# Recognition of MurR by a designed minibinder

MurR from Lysinibacillus is a transcriptional regulator of the helix-turn-helix type. The sequence used here may represent a single domain of it, and its partner was a helical minibinder of 94 residues.

Target sequence: MNLLDRMRDQFHSFTEKEQVIASYIIQRTSIQNENITVLAKELNTSPATITRFCKKVGCKSFIEMKMELERGAAIHKSLNNQRT

Starting binder sequence: SVEEIRRRFVKMAEGAKVGPEFILRFVLYDIRSAIYSAPRGELRRLRREVRRLIRRARRFLLRRAKTGEERREVKRLIRELAREVERIFDERLA

Co-folded model of the target and the binder:
Amino acid sequence: MNLLDRMRDQFHSFTEKEQVIASYIIQRTSIQNENITVLAKELNTSPATITRFCKKVGCKSFIEMKMELERGAAIHKSLNNQRT
Amino acid sequence: SVEEIRRRFVKMAEGAKVGPEFILRFVLYDIRSAIYSAPRGELRRLRREVRRLIRRARRFLLRRAKTGEERREVKRLIRELAREVERIFDERLA
């Protein structure tokens, strides 16, 4: 089950802050260049809170979450490219 | 499918502790994914289905709005969503 499915499945149990974090991540097509400190400031929270969210959805860190998001996007695009 | 996107939207909206702006981000992501994964021959049909989905999402959110200000915000968010979705369709069809 990919990261986005895990977020959707758990959305009802997230706190308000966690729902904001999840929706911000979904809004971005890529967060690869996002610094966790900058992200925390933009979301009016702390890097610790973002790290806890990452762990809650099954990632060991913010970096791992970014890598999993990138992998999911690449697999999706790869399947589309192979059809033509 | 568009119907699955609708079901996810309703389920998330029922559990939301945040305003509609945040839930519509998930809807946009799902719509974008559908547009880029669809064969070109399916895009016109998909566009019609997505436009219907957006109208249904608008009606759903307006029924939940409690003030005139909330209704104006929903209308604004839906216009922005529709605009971005049409932009994505145009890119795919270019």
């Amino acid at each position: 089950m990919n990261l986005l499915d895990r977020m959707r499945d758990q959305f009802h149990s997230f706190t308000e802050k966690e729902q904001v974090i999840a929706s911000y991540i979904i809004q971005r097509t890529s967060i690869q260049n996002e610094n966790i400190t900058v992200l925390a400031k933009e979301l009016n929270t702390s890097p610790a809170t973002i790290t806890r969210f990452c762990k809650k959805v099954g990632c060991k860190s913010f970096i791992e979450m970014k890598m999993e998001l990138e992998r999911g996007a690449a697999i999706h695009k790869s399947l589309n490219n192979q059809r033509t | 499918s568009v119907e699955e996107i609708r079901r996810r939207f309703v389920k998330m909206a029922e559990g939301a502790k945040v305003g509609p702006e945040f839930i519509l981000r998930f809807v946009l992501y799902d719509i974008r994914s559908a547009i880029y994964s669809a064969p070109r021959g399916e895009l016109r049909r998909l566009r019609r289905e997505v436009r219907r989905l957006i109208r249904r999402a608008r009606r759903f959110l307006l029924r939940r709005a409690k003030t005139g200000e909330e209704r104006r915000e929903v209308k604004r968010l839906i216009r922005e969503l529709a605009r971005e979705v049409e932009r994505i369709f145009d890119e795919r069809l270019a």

The site on MurR was built mainly from two helical segments and the loop between them. One segment presented Leu4, Asp5, Arg8, Phe11 and His12, the loop contributed Phe14 and Thr15, and the other segment ran from Glu16 to Gln27. The starting binder faced this mixed polar and nonpolar surface with its first two helices and their connecting loop.

All structures and effects on binding described here were computed, and none was tested by experiment. Each design was made from, and compared with, the template, meaning the best design up to that point. The starting binder was the first template.

## 1. F26Y

Phe26, in the binder's second helix, lay among Arg8, Phe11, Ala22, Ser23 and Ile26 of the target. Its mutation to tyrosine was computed to be strongly unfavorable and was not kept. No reliable complex could be modeled. The added hydroxyl was probably costly to accommodate in a snug, largely nonpolar pocket.

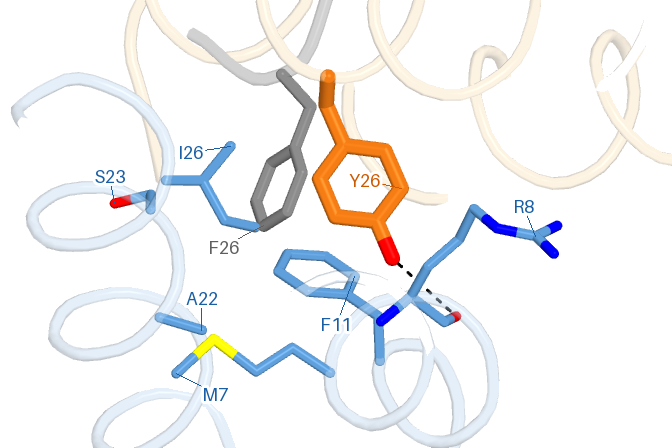
F26Y, with the old side chain in gray, the new one in orange, and target residues including Phe11, Ala22 and Ile26 in blue. The close-ups each come from a single predicted structure, whose polar contacts are dashed; the discussion ignores those that don't recur across predictions.

## 2. K11R/K17E

Binder Lys11, in the first helix, rested against target His12. Lys17, in the binder's loop, hydrogen-bonded to the target backbone at His12 and Phe14, lay along Thr15, Glu16 and Gln19, and bonded to Gln19 through its own backbone. The double mutant ranked far worse and was discarded, its placement on MurR uncertain. Glutamate cannot donate hydrogen bonds to backbone carbonyls and might be repelled by target Glu16, although K11R may also have contributed.

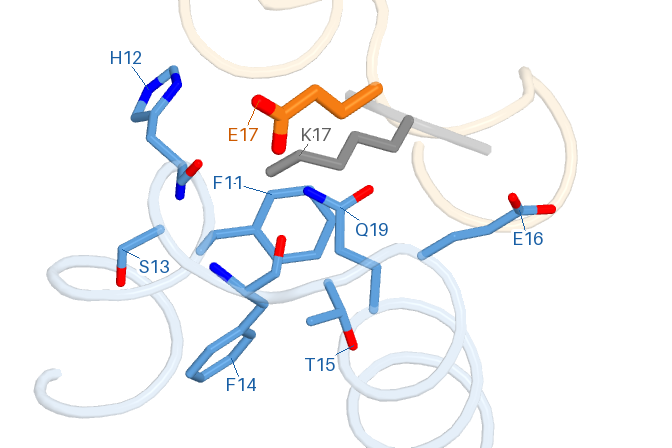
K17E overlaid on the template's pose, near target His12, Phe14, Glu16 and Gln19.

## 3. V18Y

Val18 of the binder's loop touched target Gln19. With tyrosine in its place, the design was a much poorer predicted binder, and valine was retained. The model gave no dependable binding mode, perhaps because a large aromatic ring did not fit where the loop approached the target helix.

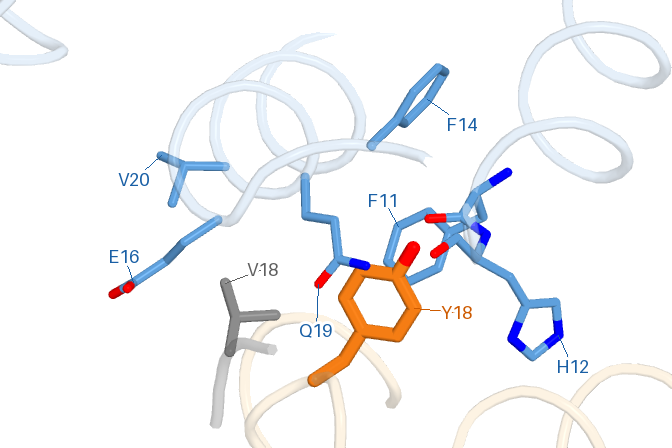
V18Y superimposed on the template's pose, beside target Glu16, Gln19 and Val20.

## 4. D30Y

Asp30, in the binder's second helix, formed a salt bridge with target Arg8. Tyrosine here ranked far worse, leaving the template unchanged. Its contacts could not be assigned, but a neutral ring cannot preserve an ion pair, so the lost charge and added bulk were plausible causes.

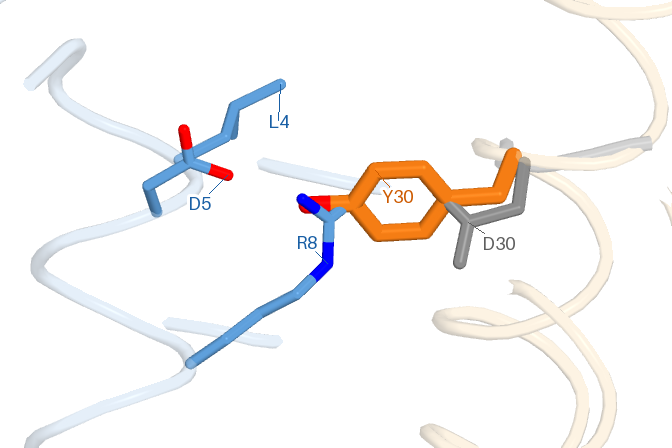
D30Y placed in the template's pose, with target Leu4, Asp5 and Arg8.

## 5. Y29F

On the same binder helix, Tyr29 leaned against target Leu4 and Ile26. Removing its hydroxyl by mutation to phenylalanine was computed to be highly unfavorable, so tyrosine stayed. The complex became poorly defined. The template's contacts did not explain this, since phenylalanine should have offered similar nonpolar packing.

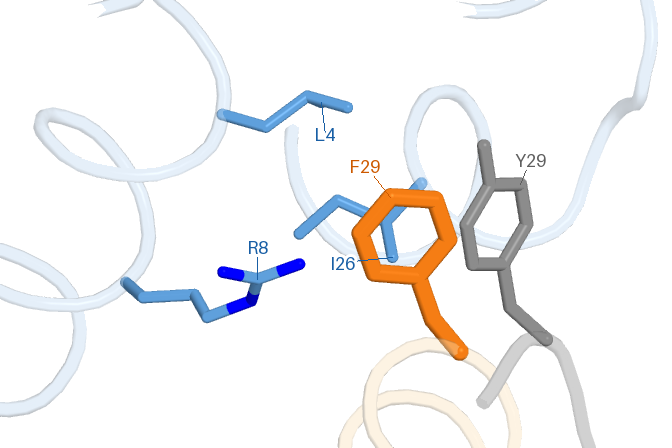
Y29F next to target Leu4, Arg8 and Ile26.

## 6. K17R/S37N

Binder Lys17 reached the target backbone at His12 and Phe14, whereas Ser37, in the binder's second helix, had no consistent partner. Changing them to arginine and asparagine gave a much poorer predicted binder, which was set aside without a credible docking geometry. Arginine preserved the positive charge, suggesting that the shape of lysine also mattered, but an effect of S37N could not be excluded.

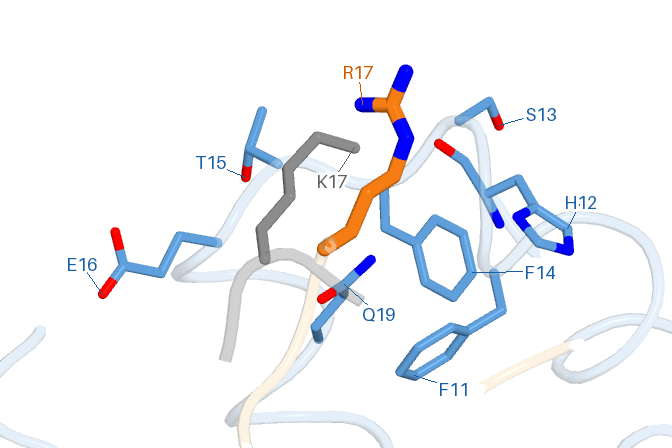
K17R overlaid on the template's pose, facing target His12, Phe14 and Glu16.

## 7. A16N/K17S

In the binder's loop, Ala16 only grazed target Phe11 and Gln19, while its neighbor Lys17 lay along the target's loop. The asparagine and serine pair ranked far worse and was dropped. No clear bound arrangement emerged. Serine was probably too short to reach the backbone groups that lysine engaged, and asparagine may have altered the binder's loop as well.

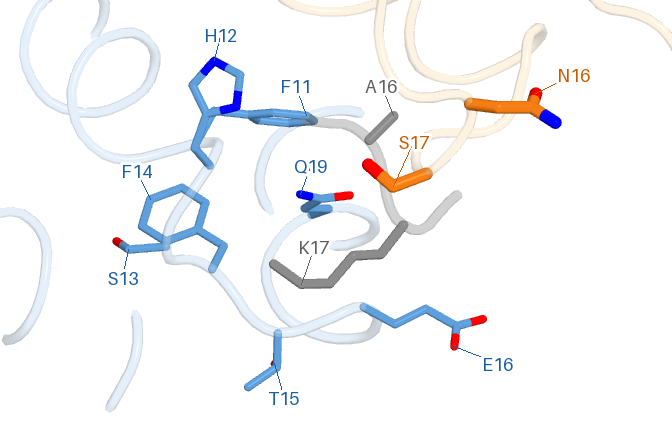
A16N/K17S superimposed on the template's pose, with target Phe11, His12, Phe14 and Gln19.

## 8. G15L

Gly15 ended the binder's first helix and made a backbone hydrogen bond to target Gln19. Leucine at this position was computed to be strongly unfavorable and was not adopted. The binder's position became uncertain. Glycine permits close approach and backbone angles that other residues disfavor, and either property may have been needed at this turn.

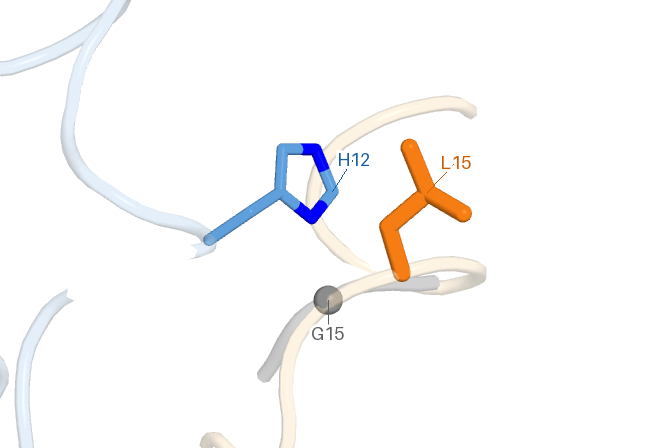
G15L placed in the template's pose, near target His12.

## 9. K17I/S33A

This design altered binder Lys17, with its hydrogen bonds to the target backbone, and Ser33 of the second helix, which just brushed target His76. It was a much poorer predicted binder, and the template stood. No interface could be modeled with confidence. The branched, nonpolar side chain of isoleucine cannot replace lysine's hydrogen bonds, a likely cost, though the two mutations were not separated.

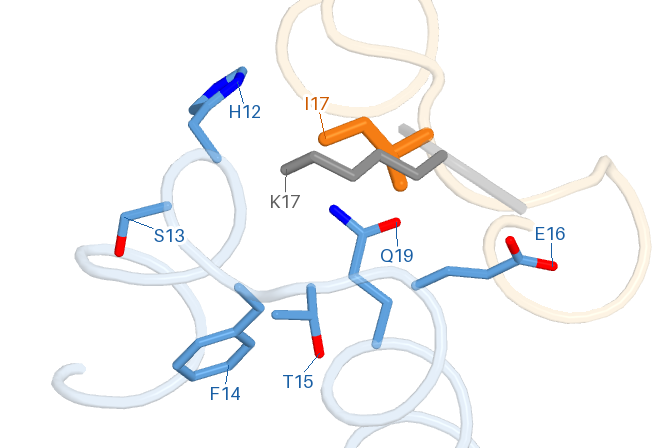
K17I overlaid on the template's pose, beside target Phe14, Thr15, Glu16 and Gln19.

## 10. E14R/Y36L

Glu14, in the binder's first helix, made no persistent contact with MurR, and Tyr36, in the second, had only a glancing one with target Asn80. Arginine and leucine at these positions ranked far worse and were not carried forward. The modeled binding mode was unreliable, a result that such sparse original contacts did not account for.

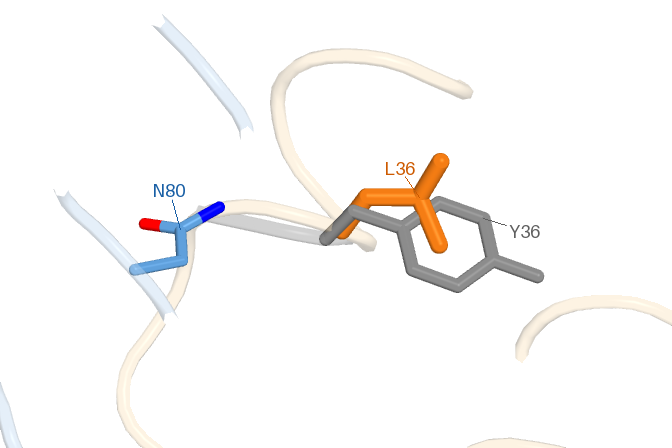
Y36L superimposed on the template's pose, with target Asn80.

## 11. K17M

Binder Lys17 combined packing along target Thr15, Glu16 and Gln19 with hydrogen bonds from its amino group. Methionine, introduced alone, was computed to be very unfavorable, and lysine was kept. The model failed to settle on a complex. Because methionine is also long and flexible, the result suggested that packing was insufficient without lysine's charged, hydrogen-bonding tip.

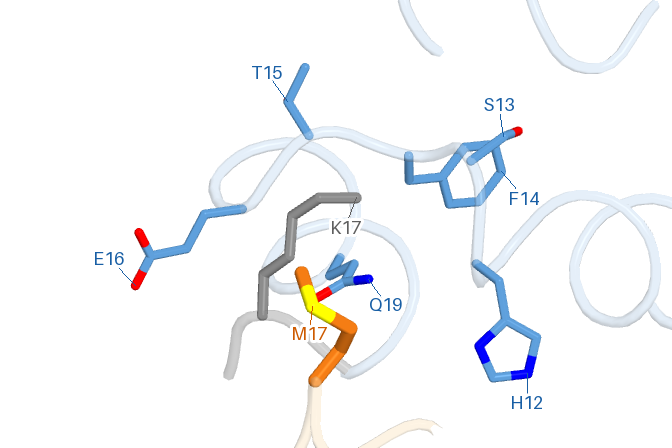
K17M among target His12, Phe14, Thr15, Glu16 and Gln19.

## 12. S33D

Binder Ser33 sat at the edge of the interface, in marginal contact with target His76. The aspartate mutant ranked far worse and was rejected. With no trustworthy complex to inspect, the reason remained tentative, but a new negative charge may have been repelled by target Asp5 or by the binder's own Asp30, one helical turn away.

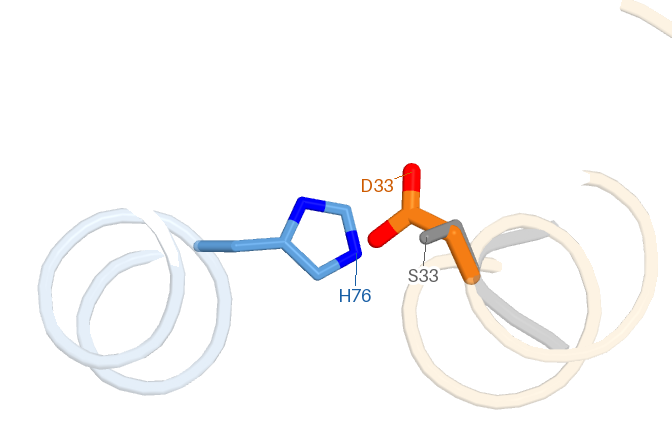
S33D placed in the template's pose, near target His76.

## 13. R25H

Arg25, in the binder's second helix, lay across target Ser23 and Gln27 and hydrogen-bonded to the latter. Substituting histidine produced a much poorer predicted binder, so the template did not change. The new contacts could not be established. The shorter, rigid ring may have fitted this surface poorly, but that did not show the original hydrogen bond to be essential.

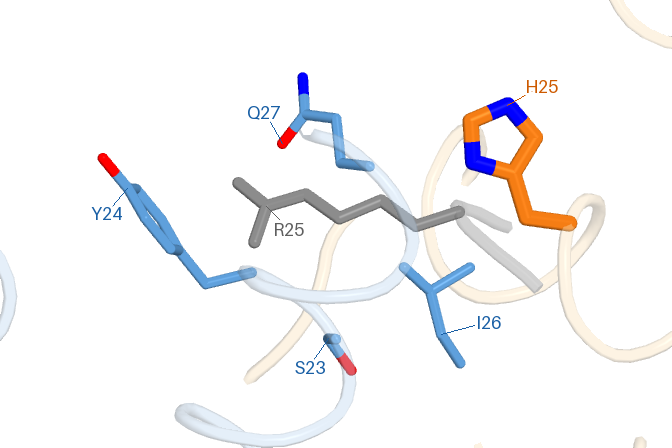
R25H beside target Ser23, Tyr24, Ile26 and Gln27.

## 14. F22H

Phe22, early in the binder's second helix, covered target Val20 and Ser23. Its mutation to histidine was computed to be strongly favorable, and this design became the template. His22 kept both packing contacts and added a hydrogen bond to target Ser23. Imidazole probably suited this partly polar patch because it offered a flat ring together with a partner for the serine hydroxyl.

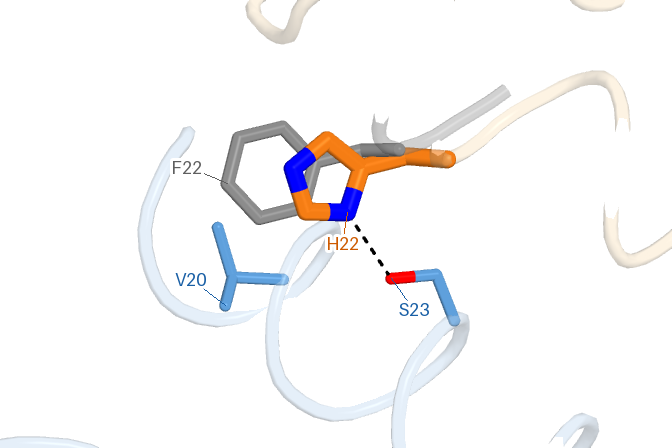
F22H against target Val20 and Ser23.

## 15. V18R

In the template carrying F22H, binder Val18 contacted target Glu16 and Gln19. Arginine here ranked far worse and was not retained. Although a salt bridge to Glu16 might have seemed possible, no convincing complex was obtained. Together with V18Y, this suggested that the loop position needed a compact side chain.

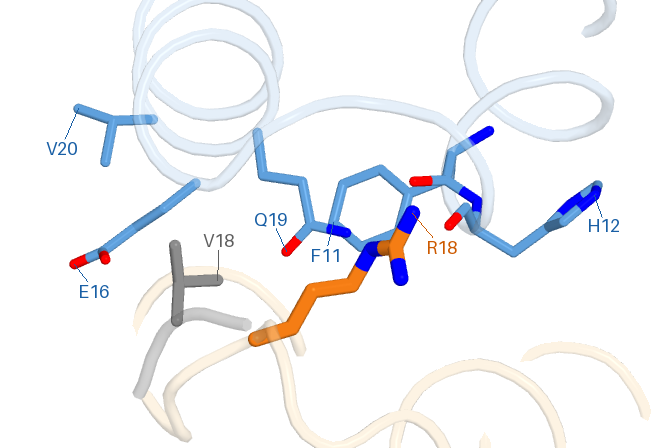
V18R overlaid on the template's pose, with target Glu16, Gln19 and Val20.

## 16. R25P/S33K

In the template, binder Arg25 packed against and hydrogen-bonded to target Ser23 and Gln27, while binder Ser33 scarcely reached target His76. The design with proline and lysine was a better predicted binder and became the template, keeping F22H.

Pro25 retained only the packing against Gln27. Lys33 formed a salt bridge with target Asp5, although it also approached the like charge of target Arg8. Elsewhere, binder Phe26 gained contact with target Met7, and binder Tyr29 gained hydrogen bonds to target Asn2 and Asp5. In exchange, binder Lys17 lost its bond to the target's His12 backbone, and binder Val18 and His22 lost contact with target Glu16 and Val20, respectively.

The gains near the target's amino terminus apparently outweighed these losses. The salt bridge fitted the opposite outcome of S33D, but neither mutation was tested alone, so neither could take the credit.

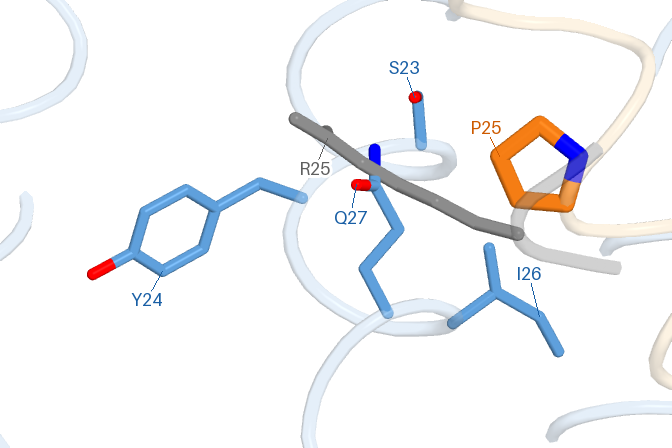
R25P beside target Ser23, Tyr24, Ile26 and Gln27.

## 17. D30Q/E91Y

Binder Asp30 both packed and paired with target Arg8, whereas Glu91, in the binder's fourth helix, had no regular contact with MurR. Their mutation to glutamine and tyrosine was computed to be highly unfavorable, and the template was kept. The binder shifted on the target, and neither new residue engaged it consistently. As with D30Y, loss of the salt bridge was the likely cause, though E91Y may have acted indirectly.

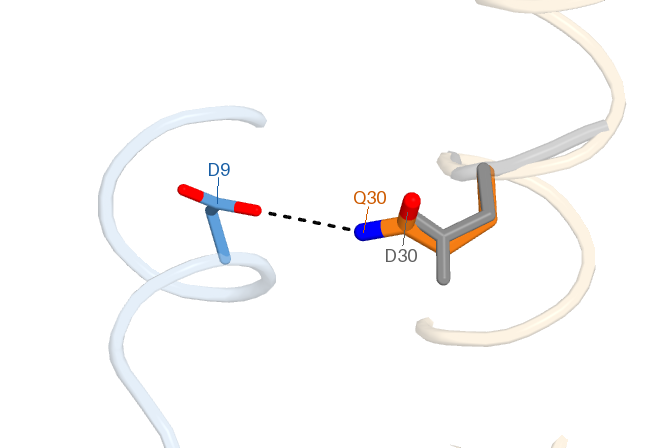
D30Q near target Asp9, with the template superimposed on the new pose.

## 18. I23T/F26Y

In the binder's second helix, Ile23 touched target Phe11, and Phe26 filled the pocket formed by target Met7, Arg8, Phe11, Ala22, Ser23 and Ile26. The threonine and tyrosine combination ranked worse and was not adopted. Thr23 still met Phe11, while Tyr26 stayed in the pocket, lost contact with Ser23 and hydrogen-bonded to the Ala22 backbone. That bond may not have repaid the cost of burying polar groups, in keeping with F26Y alone, although the smaller threonine could have shared responsibility.

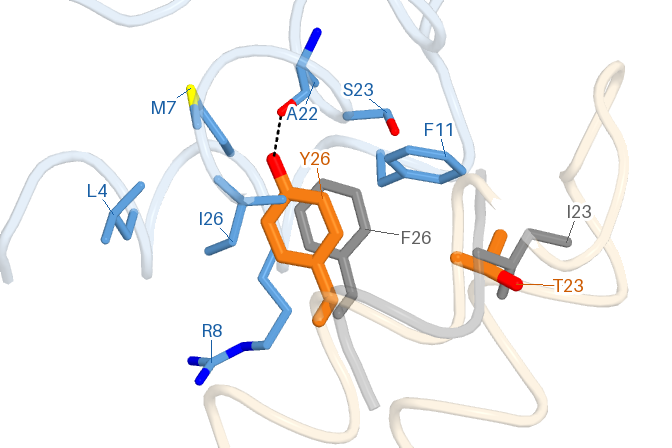
I23T/F26Y with target Met7, Phe11, Ala22, Ser23 and Ile26.

## What the predictions favor at this site

The best design was number 16, which carried F22H/R25P/S33K. It ranked far better than the starting binder, and its interface was modeled with confidence.

Final binder sequence: SVEEIRRRFVKMAEGAKVGPEHILPFVLYDIRKAIYSAPRGELRRLRREVRRLIRRARRFLLRRAKTGEERREVKRLIRELAREVERIFDERLA

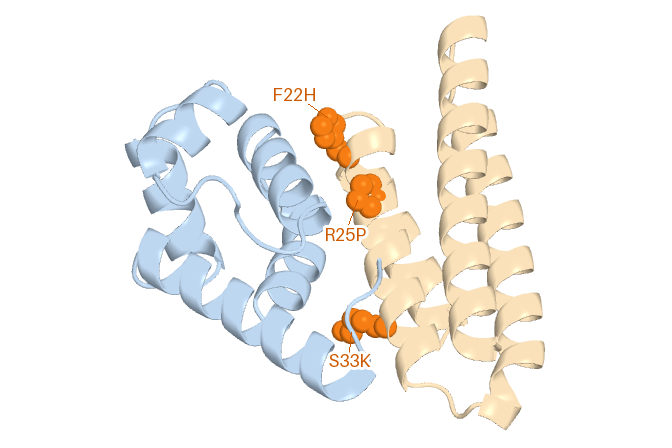
The whole final complex, with the target in pale blue, the binder in pale orange, and the side chains changed by F22H/R25P/S33K as orange spheres.

The predictions favor a nonpolar center surrounded by matched polar groups. At the center, binder Phe26 fills the pocket between the target helices, while binder Met12 and Ile23 cover target Phe11. Around it, the preferred binder residues are a hydrogen-bonding histidine at 22 for target Ser23, an aspartate at 30 for target Arg8, and a tyrosine at 29, which in the final model joins packing against target Leu4 and Ile26 with hydrogen bonds to Asn2 and Asp5. Binder Pro25 and Lys33 are favored as a pair, with the lysine reaching target Asp5. In and beside the binder's loop, the models prefer Gly15, a compact Val18, and Lys17 directed at the target backbone.

The predictions argue against bulk at binder positions 15 and 18, replacing Lys17, histidine at 25, adding a hydroxyl at 26 or removing one at 29, neutralizing Asp30, and placing a negative charge at 33.